A helical surface that mixes oily side chains with charged ones poses a chemical problem: covering nonpolar groups is favorable, but stripping water from the charges beside them costs energy. Here a nanobody faces such a surface on the bacterial UPF0435 protein OB1527.

Target sequence: MNLDQPSTENMKYILDTLAEELQIVNRSIMEVEDYNLDKYEDLKMMYEMVKTKGQLSALEKQAFIQELSSIRK

Starting nanobody: EVQLLESGGGEVQPGGSLRLSCAASGFFFLLVPMSWYRQAPGKQREWVSTIRFGDSTDYAESVKGRFTISRDNAKNTLYLQMSSLRAEDTAVYYCATGGPFRLRYQSEEPEYWGQGTLVTVKP

The two are predicted to dock like this:
């Protein structure tokens, strides 16, 4: 998957991957429409951090969810 | 508001050890890089060490093998364990971070700084 270019398709892939890794049950906060494309680099950074770390602790998941809330429209 | 408060500085003999602490406020410090810098009298502030998400660490060559950066994420506290201290390690030590909205993988100029704690290694 090439994520170098910002796009709605790439952003949706990033959000879907984050939802899975963060074990988000209520997916209403993971709708691509709720995020501006100008936040793409922030979301991509979060994606890369999660993929590099692998298994996340509960504290880590909470921190990422809080950061998503701060980025969201 | 981001607040950083260093402690643990003091006087030590060459070869001695000190552990510095930095109390940080906020949920986002877990995700952001946290760094130690130091400034000797009359010199420019220099980077010492950085810890990033997932406990990835990096060190300036001058301290590698002697200093260990760590943090306690439950206490929002950053540490610098210094050992084998030398006279050239004498400086004011600062903790620093880019803040809650800068989730950088790489090092960058920090926006938030503590007031510093003095470490003196006696000749």
């Amino acid at each position: 998957m090439n994520l170098d270019q910002p796009s709605t398709e790439n952003m949706k892939y990033i959000l879907d991957t984050l939802a899975e890794e963060l074990q988000i049950v209520n997916r209403s906060i993971m709708e691509v429409e709720d995020y501006n494309l100008d936040k793409y680099e922030d979301l991509k950074m979060m994606y890369e951090m999660v993929k590099t770390k692998g298994q996340l602790s509960a504290l880590e998941k909470q921190a990422f969810i809080q950061e998503l809330s701060s980025i969201r429209k | 508001e981001v607040q950083l408060l260093e402690s643990g500085g003091g006087e030590v003999q060459p070869g001695g050890s000190l552990r510095l602490s930095c109390a940080a406020s906020g949920f986002f410090f877990l995700l952001v890089p946290m760094s130690w810098y130091r400034q000797a009298p009359g010199k420019q502030r220099e980077w010492v060490s950085t810890i990033r998400f997932g406990d990835s660490t990096d060190y300036a060559e001058s301290v590698k093998g002697r200093f260990t950066i760590s943090r306690d994420n439950a206490k929002n506290t950053l540490y610098l364990q210094m050992s084998s201290l030398r006279a050239e390690d004498t400086a004011v030590y600062y903790c620093a971070t880019g803040g809650p909205f800068r989730l950088r993988y790489q090092s960058e100029e920090p926006e938030y700084w503590g007031q510093g704690t003095l470490v003196t290694v006696k000749p």

All structures and outcomes below are computed, and none has been measured. Residues are numbered sequentially along each chain, without an antibody numbering scheme. Every change is in the binder, within its loops CDR1, CDR2 and CDR3. The starting nanobody, which has no reliably predicted placement on the target, is the first running best.

## Design 1

Phe27Asn + Leu30Lys is predicted to bind worse than the start. Both changes replace hydrophobic CDR1 side chains with polar ones. Lost nonpolar surface may matter, but neither version docks convincingly, so contacts cannot explain the result.

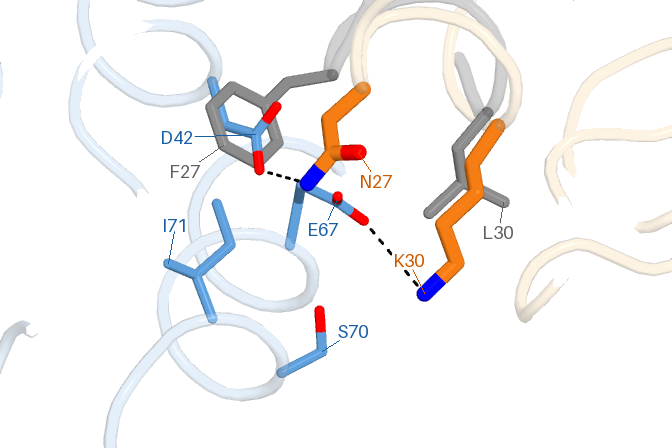
Phe27Asn + Leu30Lys near target Asp42, Glu67 and Ile71, with the old binder laid onto the new pose, old side chains gray, new ones orange and target residues blue. Throughout, dashed lines are the polar contacts of just the one model drawn; the discussion ignores those that don't recur across predictions.

## Design 2

With Leu30Trp + Phe101Ser, predicted affinity decreases. CDR1 gains a bulky ring while CDR3 loses one. The binder's placement remains uncertain, leaving the cause open.

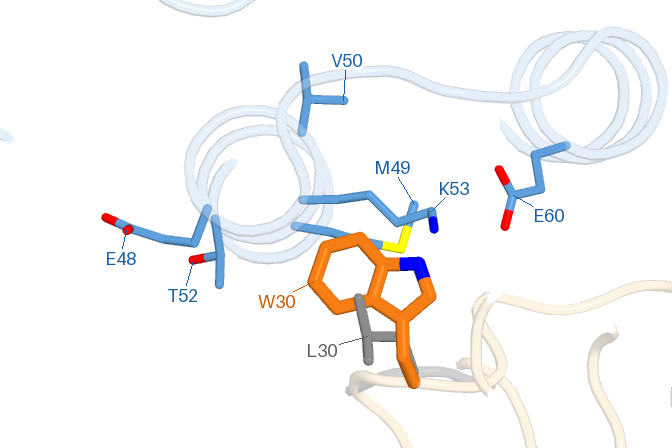
Leu30Trp near target Met49, Lys53 and Glu60, with the old binder overlaid on the new pose.

## Design 3

Phe28Val + Leu30Asp leaves predicted affinity about the same. CDR1 loses a ring and gains a negative charge, still without a dependable pose, so this says little about what a formed interface tolerates. The start remains the running best.

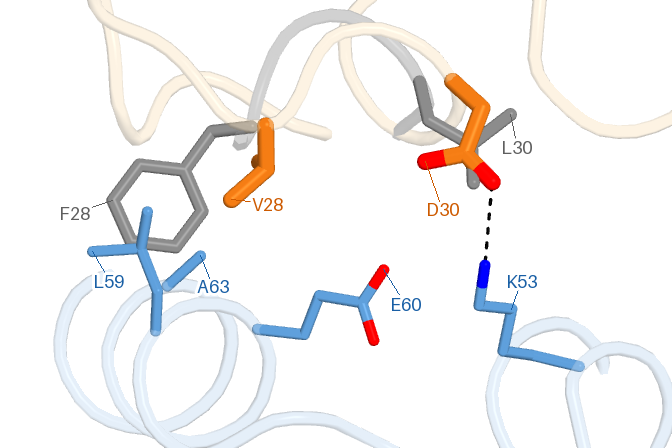
Phe28Val + Leu30Asp near target Leu59, Glu60 and Ala63, with the old binder overlaid on the new pose.

## Design 4

Phe28Asn + Leu103Ile is predicted to stabilize the complex, and both changes carry forward. A credible pose now emerges. In CDR1, Asn28 rests against target Ala63 and hydrogen-bonds to its backbone and to target Glu67. In CDR3, Ile103 lies against target Glu41, Asp42 and Met45.

An amide can donate hydrogen bonds that a phenyl ring cannot. Because these bonds are directional, they may help fix the loop in place, although the two changes share the credit.

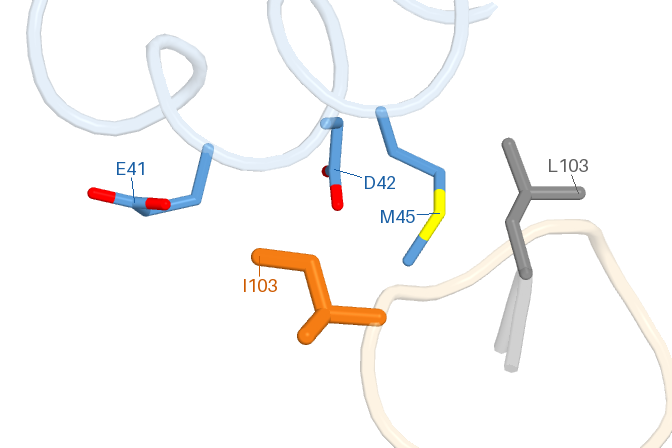
Leu103Ile beside target Glu41, Asp42 and Met45, with the old binder overlaid on the new pose.

## Design 5

Asn28Leu + Leu30Lys makes predicted affinity fall sharply from design 4, and the pose becomes unreliable. Leucine is close to asparagine in size, but its side chain cannot hydrogen-bond to target Ala63 or Glu67. Lysine brings a charge where binder Leu30 lay against target Leu59 and Glu60. Either could be costly.

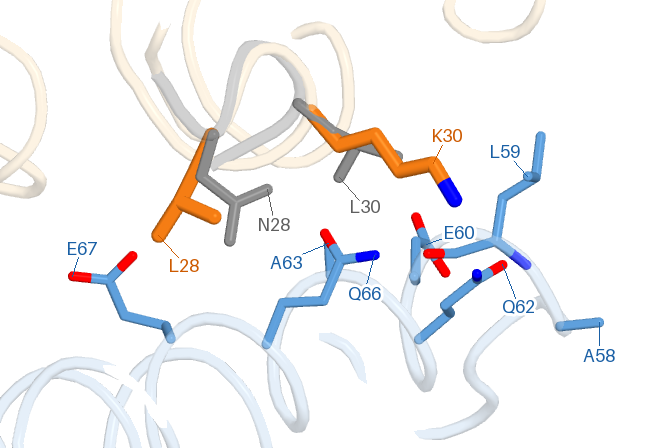
Asn28Leu + Leu30Lys laid onto the earlier pose, near target Leu59, Glu60, Ala63 and Glu67.

## Design 6

Gly54Gln + Tyr105Val is predicted to destabilize the complex. In the running best, Gly54 of CDR2 only grazes target Lys53, and Tyr105 of CDR3 has no lasting contact. Such sparse contacts do not explain why the variant's placement becomes uncertain; altered loop shape is one possibility.

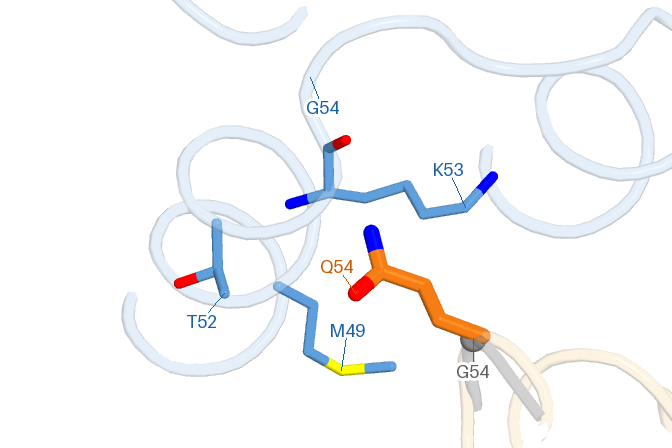
Gly54Gln laid onto the earlier pose, near target Met49, Thr52 and Lys53.

## Design 7

Asn28Ile + Phe53Leu is predicted to bind much worse, with no trustworthy pose. The amide at binder position 28 is lost again. So is the CDR2 ring that sat against target Met49, Lys53, Glu60 and Phe64, a patch that the smaller leucine may fill less well.

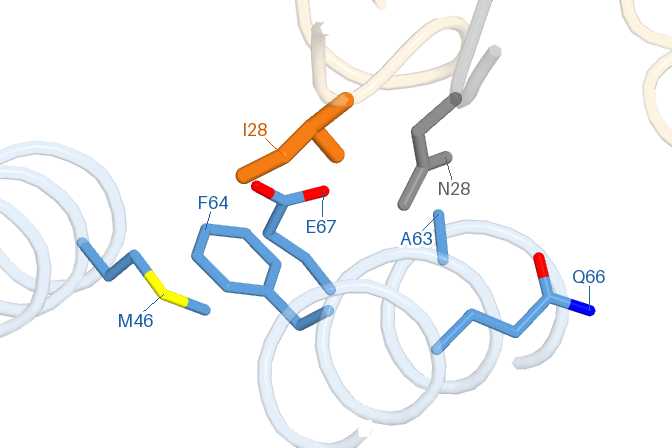
Asn28Ile with target Ala63, Phe64, Gln66 and Glu67.

## Design 8

For Asn28Arg + Arg102Lys, predicted affinity decreases greatly, and the binder has no settled placement. The CDR3 change preserves the charge of a residue that only brushed target Asp42, so suspicion falls on position 28. Arginine could in principle pair with target Glu67, but is probably too long to reproduce asparagine's hydrogen bonds.

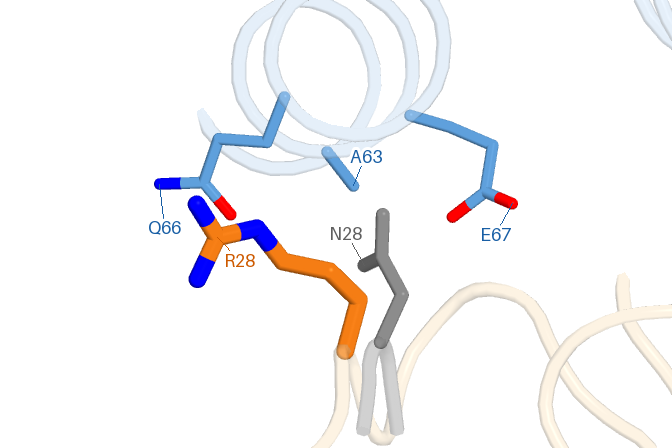
Asn28Arg laid onto the earlier pose, near target Ala63, Gln66 and Glu67.

## Design 9

Leu30Tyr + Gly54Asn is predicted to destabilize the complex severely, leaving the pose in doubt. Tyrosine may be too large for leucine's place against target Leu59 and Glu60. Asparagine adds a side chain near target Lys53, where glycine's small size or flexibility may be useful.

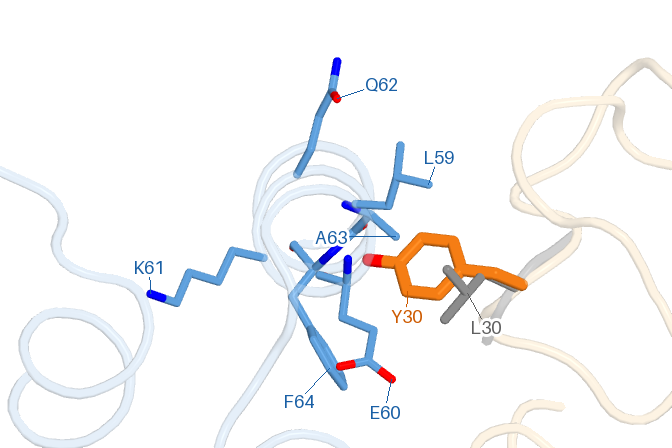
Leu30Tyr laid onto the earlier pose, near target Leu59, Glu60 and Ala63.

## Design 10

With Phe101Gly + Ile103Leu, predicted affinity rises sharply, and this design replaces design 4 as the running best. Binder Phe101 had covered target Met45, Met46, Met49 and Glu67, whereas glycine merely skims Glu67. Position 103, restored to its starting leucine, leaves target Glu41, Asp42 and Met45 for Met46, Met49 and Glu67. Binder Leu30 also gains contact with target Ala63.

Leucine thus takes over much of the surface that the ring occupied. Removing bulk plausibly lets CDR3 seat an aliphatic side chain among the flexible methionines, but the result belongs to the pair.

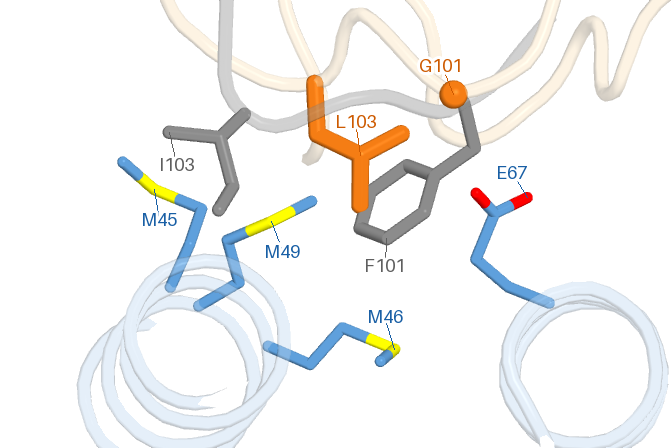
Phe101Gly + Ile103Leu beside target Met45, Met46, Met49 and Glu67, with the old binder overlaid on the new pose.

## Design 11

Leu30Val + Phe53Leu is predicted to bind worse. The shorter Val30 keeps target Glu60 and Ala63 but no longer reaches Leu59. Binder Leu53 meets the same residues as the ring did, while binder Leu103 loses target Met46 and Met49. Trimming two loops appears to loosen packing in the third.

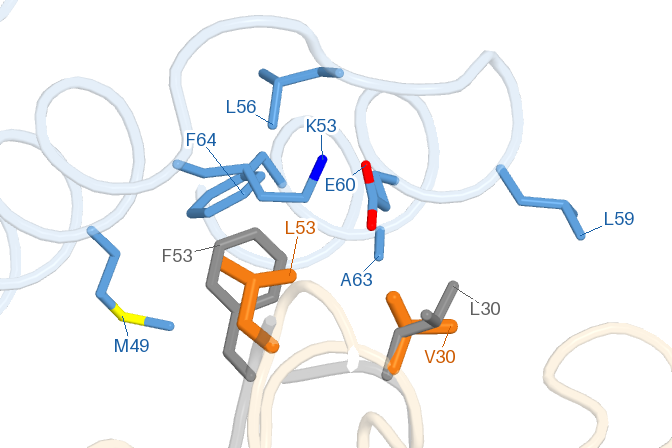
Leu30Val + Phe53Leu among target Met49, Lys53, Leu59, Glu60, Ala63 and Phe64.

## Design 12

After Leu30Ile + Asp58Ser, predicted affinity increases, and both changes join the running best. Ile30 touches target Leu59, Glu60 and Ala63 just as leucine did, and CDR2 position 58 makes no persistent contact before or after. The contacts therefore leave the gain unexplained. Isoleucine's branching may fit more snugly, or shedding a negative charge may help against a site bearing glutamates.

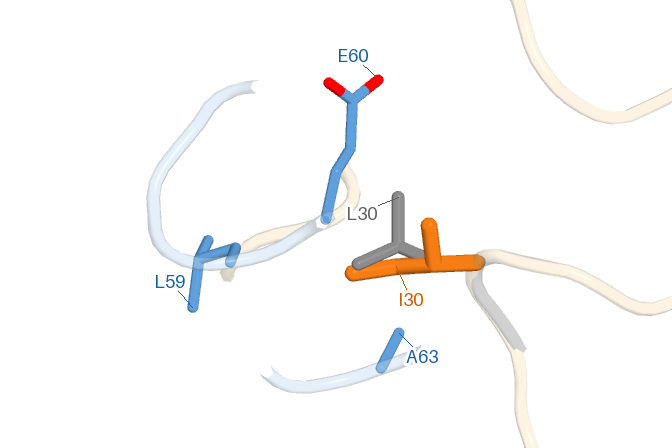
Leu30Ile against target Leu59, Glu60 and Ala63.

## Design 13

Asn28Arg + Leu31Ile is predicted to bind far worse than design 12. Position 28 trades its hydrogen bonds with target Ala63 and Glu67 for a backbone hydrogen bond to target Gln66. In CDR1, Ile31 retains target Ala63, Phe64 and Glu67 but loses Met49, and binder Ile30 slips off target Ala63.

Elsewhere, binder Gly101 gains a backbone hydrogen bond to target Glu67, and binder Arg104 meets target Asp42 in a salt bridge. These additions apparently cannot make up for a poorly seated CDR1.

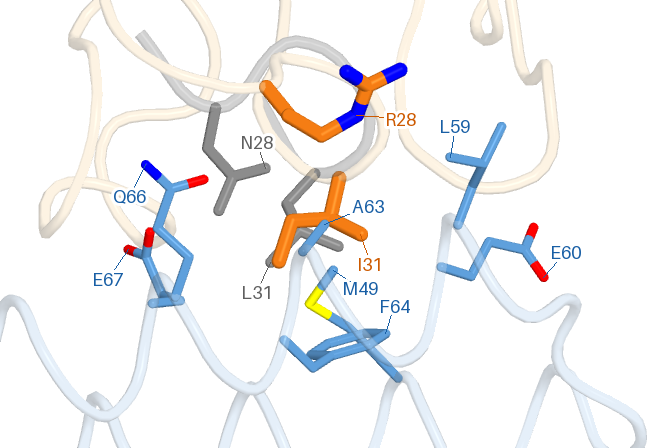
Asn28Arg + Leu31Ile near target Met49, Ala63, Phe64, Gln66 and Glu67.

## Design 14

With Phe53Val + Gly101Ser, predicted affinity falls steeply and no clear pose survives. Valine probably cannot span the ring's patch of target Met49, Lys53, Glu60 and Phe64. Serine may also crowd or stiffen CDR3 near target Glu67.

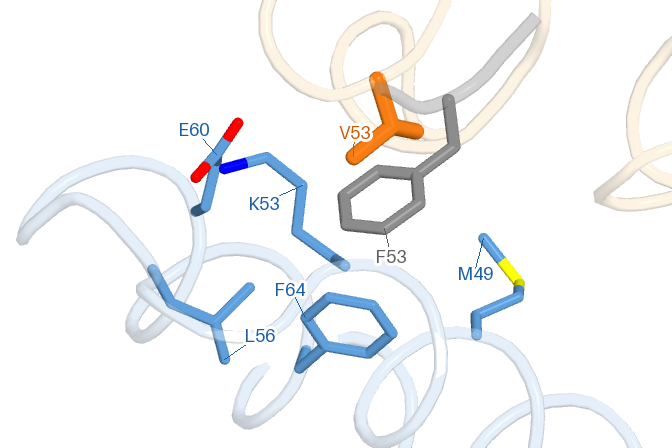
Phe53Val near target Met49, Lys53, Glu60 and Phe64.

## Design 15

Arg52Tyr + Pro100Arg is predicted to destabilize the complex. Neither position, in CDR2 and CDR3 respectively, holds onto the target in either design, and binder Leu103 even gains target Met45. Contacts do not account for the loss, though proline's rigidity may help shape CDR3.

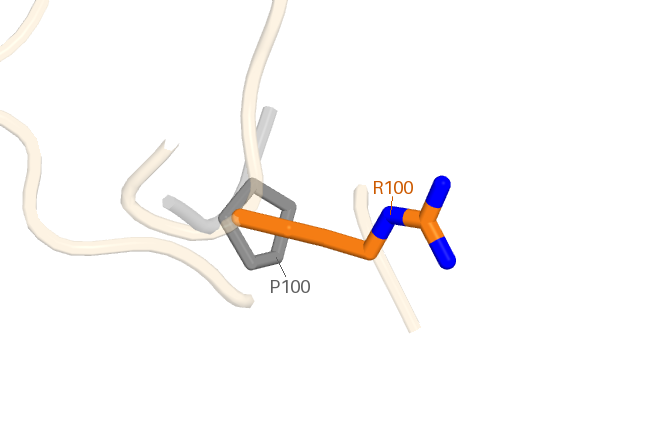
Pro100Arg, with no target residue close enough to be drawn.

## Design 16

Asn28Ile + Arg104Trp brings a large decrease in predicted affinity, and the docking becomes unreliable. Isoleucine lacks the amide that bonded to target Ala63 and Glu67. In CDR3, a rigid indole replaces the flexible arginine that lay along target Met45, which may add to the penalty.

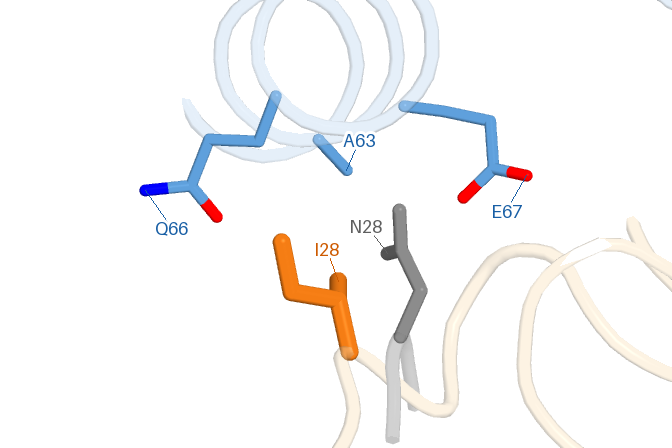
Asn28Ile near target Ala63, Gln66 and Glu67.

## Design 17

Leu31Asp + Leu103Ile is predicted to bind much worse, without a well-defined pose. Binder Leu31 sat among target Met49, Ala63, Phe64 and Glu67, where aspartate would likely bury one negative charge beside another. Isoleucine at 103 may also disturb the packing that leucine made with target Met49 and Glu67.

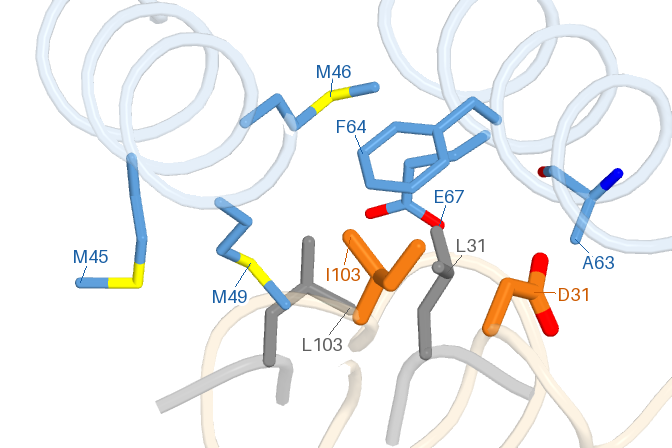
Leu31Asp + Leu103Ile near target Met46, Met49, Ala63, Phe64 and Glu67.

## What this target wants

Design 12 is the best overall, with a confidently modelled interface, and is predicted to bind far better than the start. Its net changes are Phe28Asn + Leu30Ile + Asp58Ser + Phe101Gly.

Final nanobody: EVQLLESGGGEVQPGGSLRLSCAASGFNFILVPMSWYRQAPGKQREWVSTIRFGDSTSYAESVKGRFTISRDNAKNTLYLQMSSLRAEDTAVYYCATGGPGRLRYQSEEPEYWGQGTLVTVKP

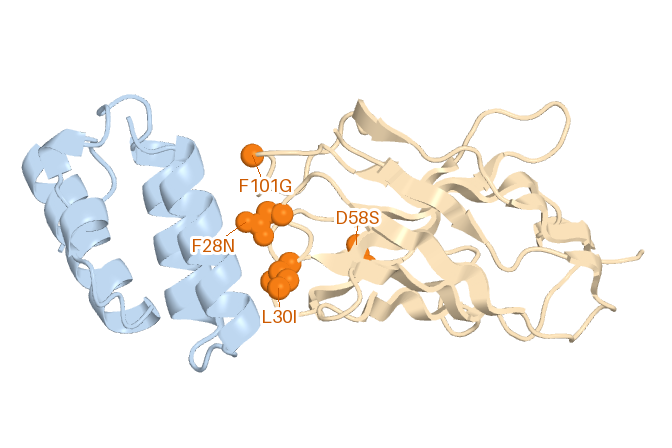
The final complex, with the target pale blue, the binder pale orange and side chains that differ from the start as orange spheres.

The predictions favor a short polar anchor beside closely fitted hydrophobic side chains. Binder Asn28 supplies the anchor, bonding to target Glu67 and the backbone of Ala63. Next to it, aliphatic Ile30 covers target Leu59, Glu60 and Ala63, while binder Leu31 and aromatic Phe53 converge on target Met49 and Phe64. In CDR3, the favored pairing is a minimal Gly101 with Leu103 against target Met49 and Glu67, and binder Arg104 rests on target Met45.

Because the changes come in pairs, each single-residue preference is an inference. With that caution, the predictions argue against hydrophobic or long charged residues at binder position 28, rings or lysine at 30, isoleucine or aspartate at 31, and smaller aliphatic residues at 53. They also favor leaving binder Gly54 and Pro100 alone, since residues with little target contact may still shape the loops that carry the interface.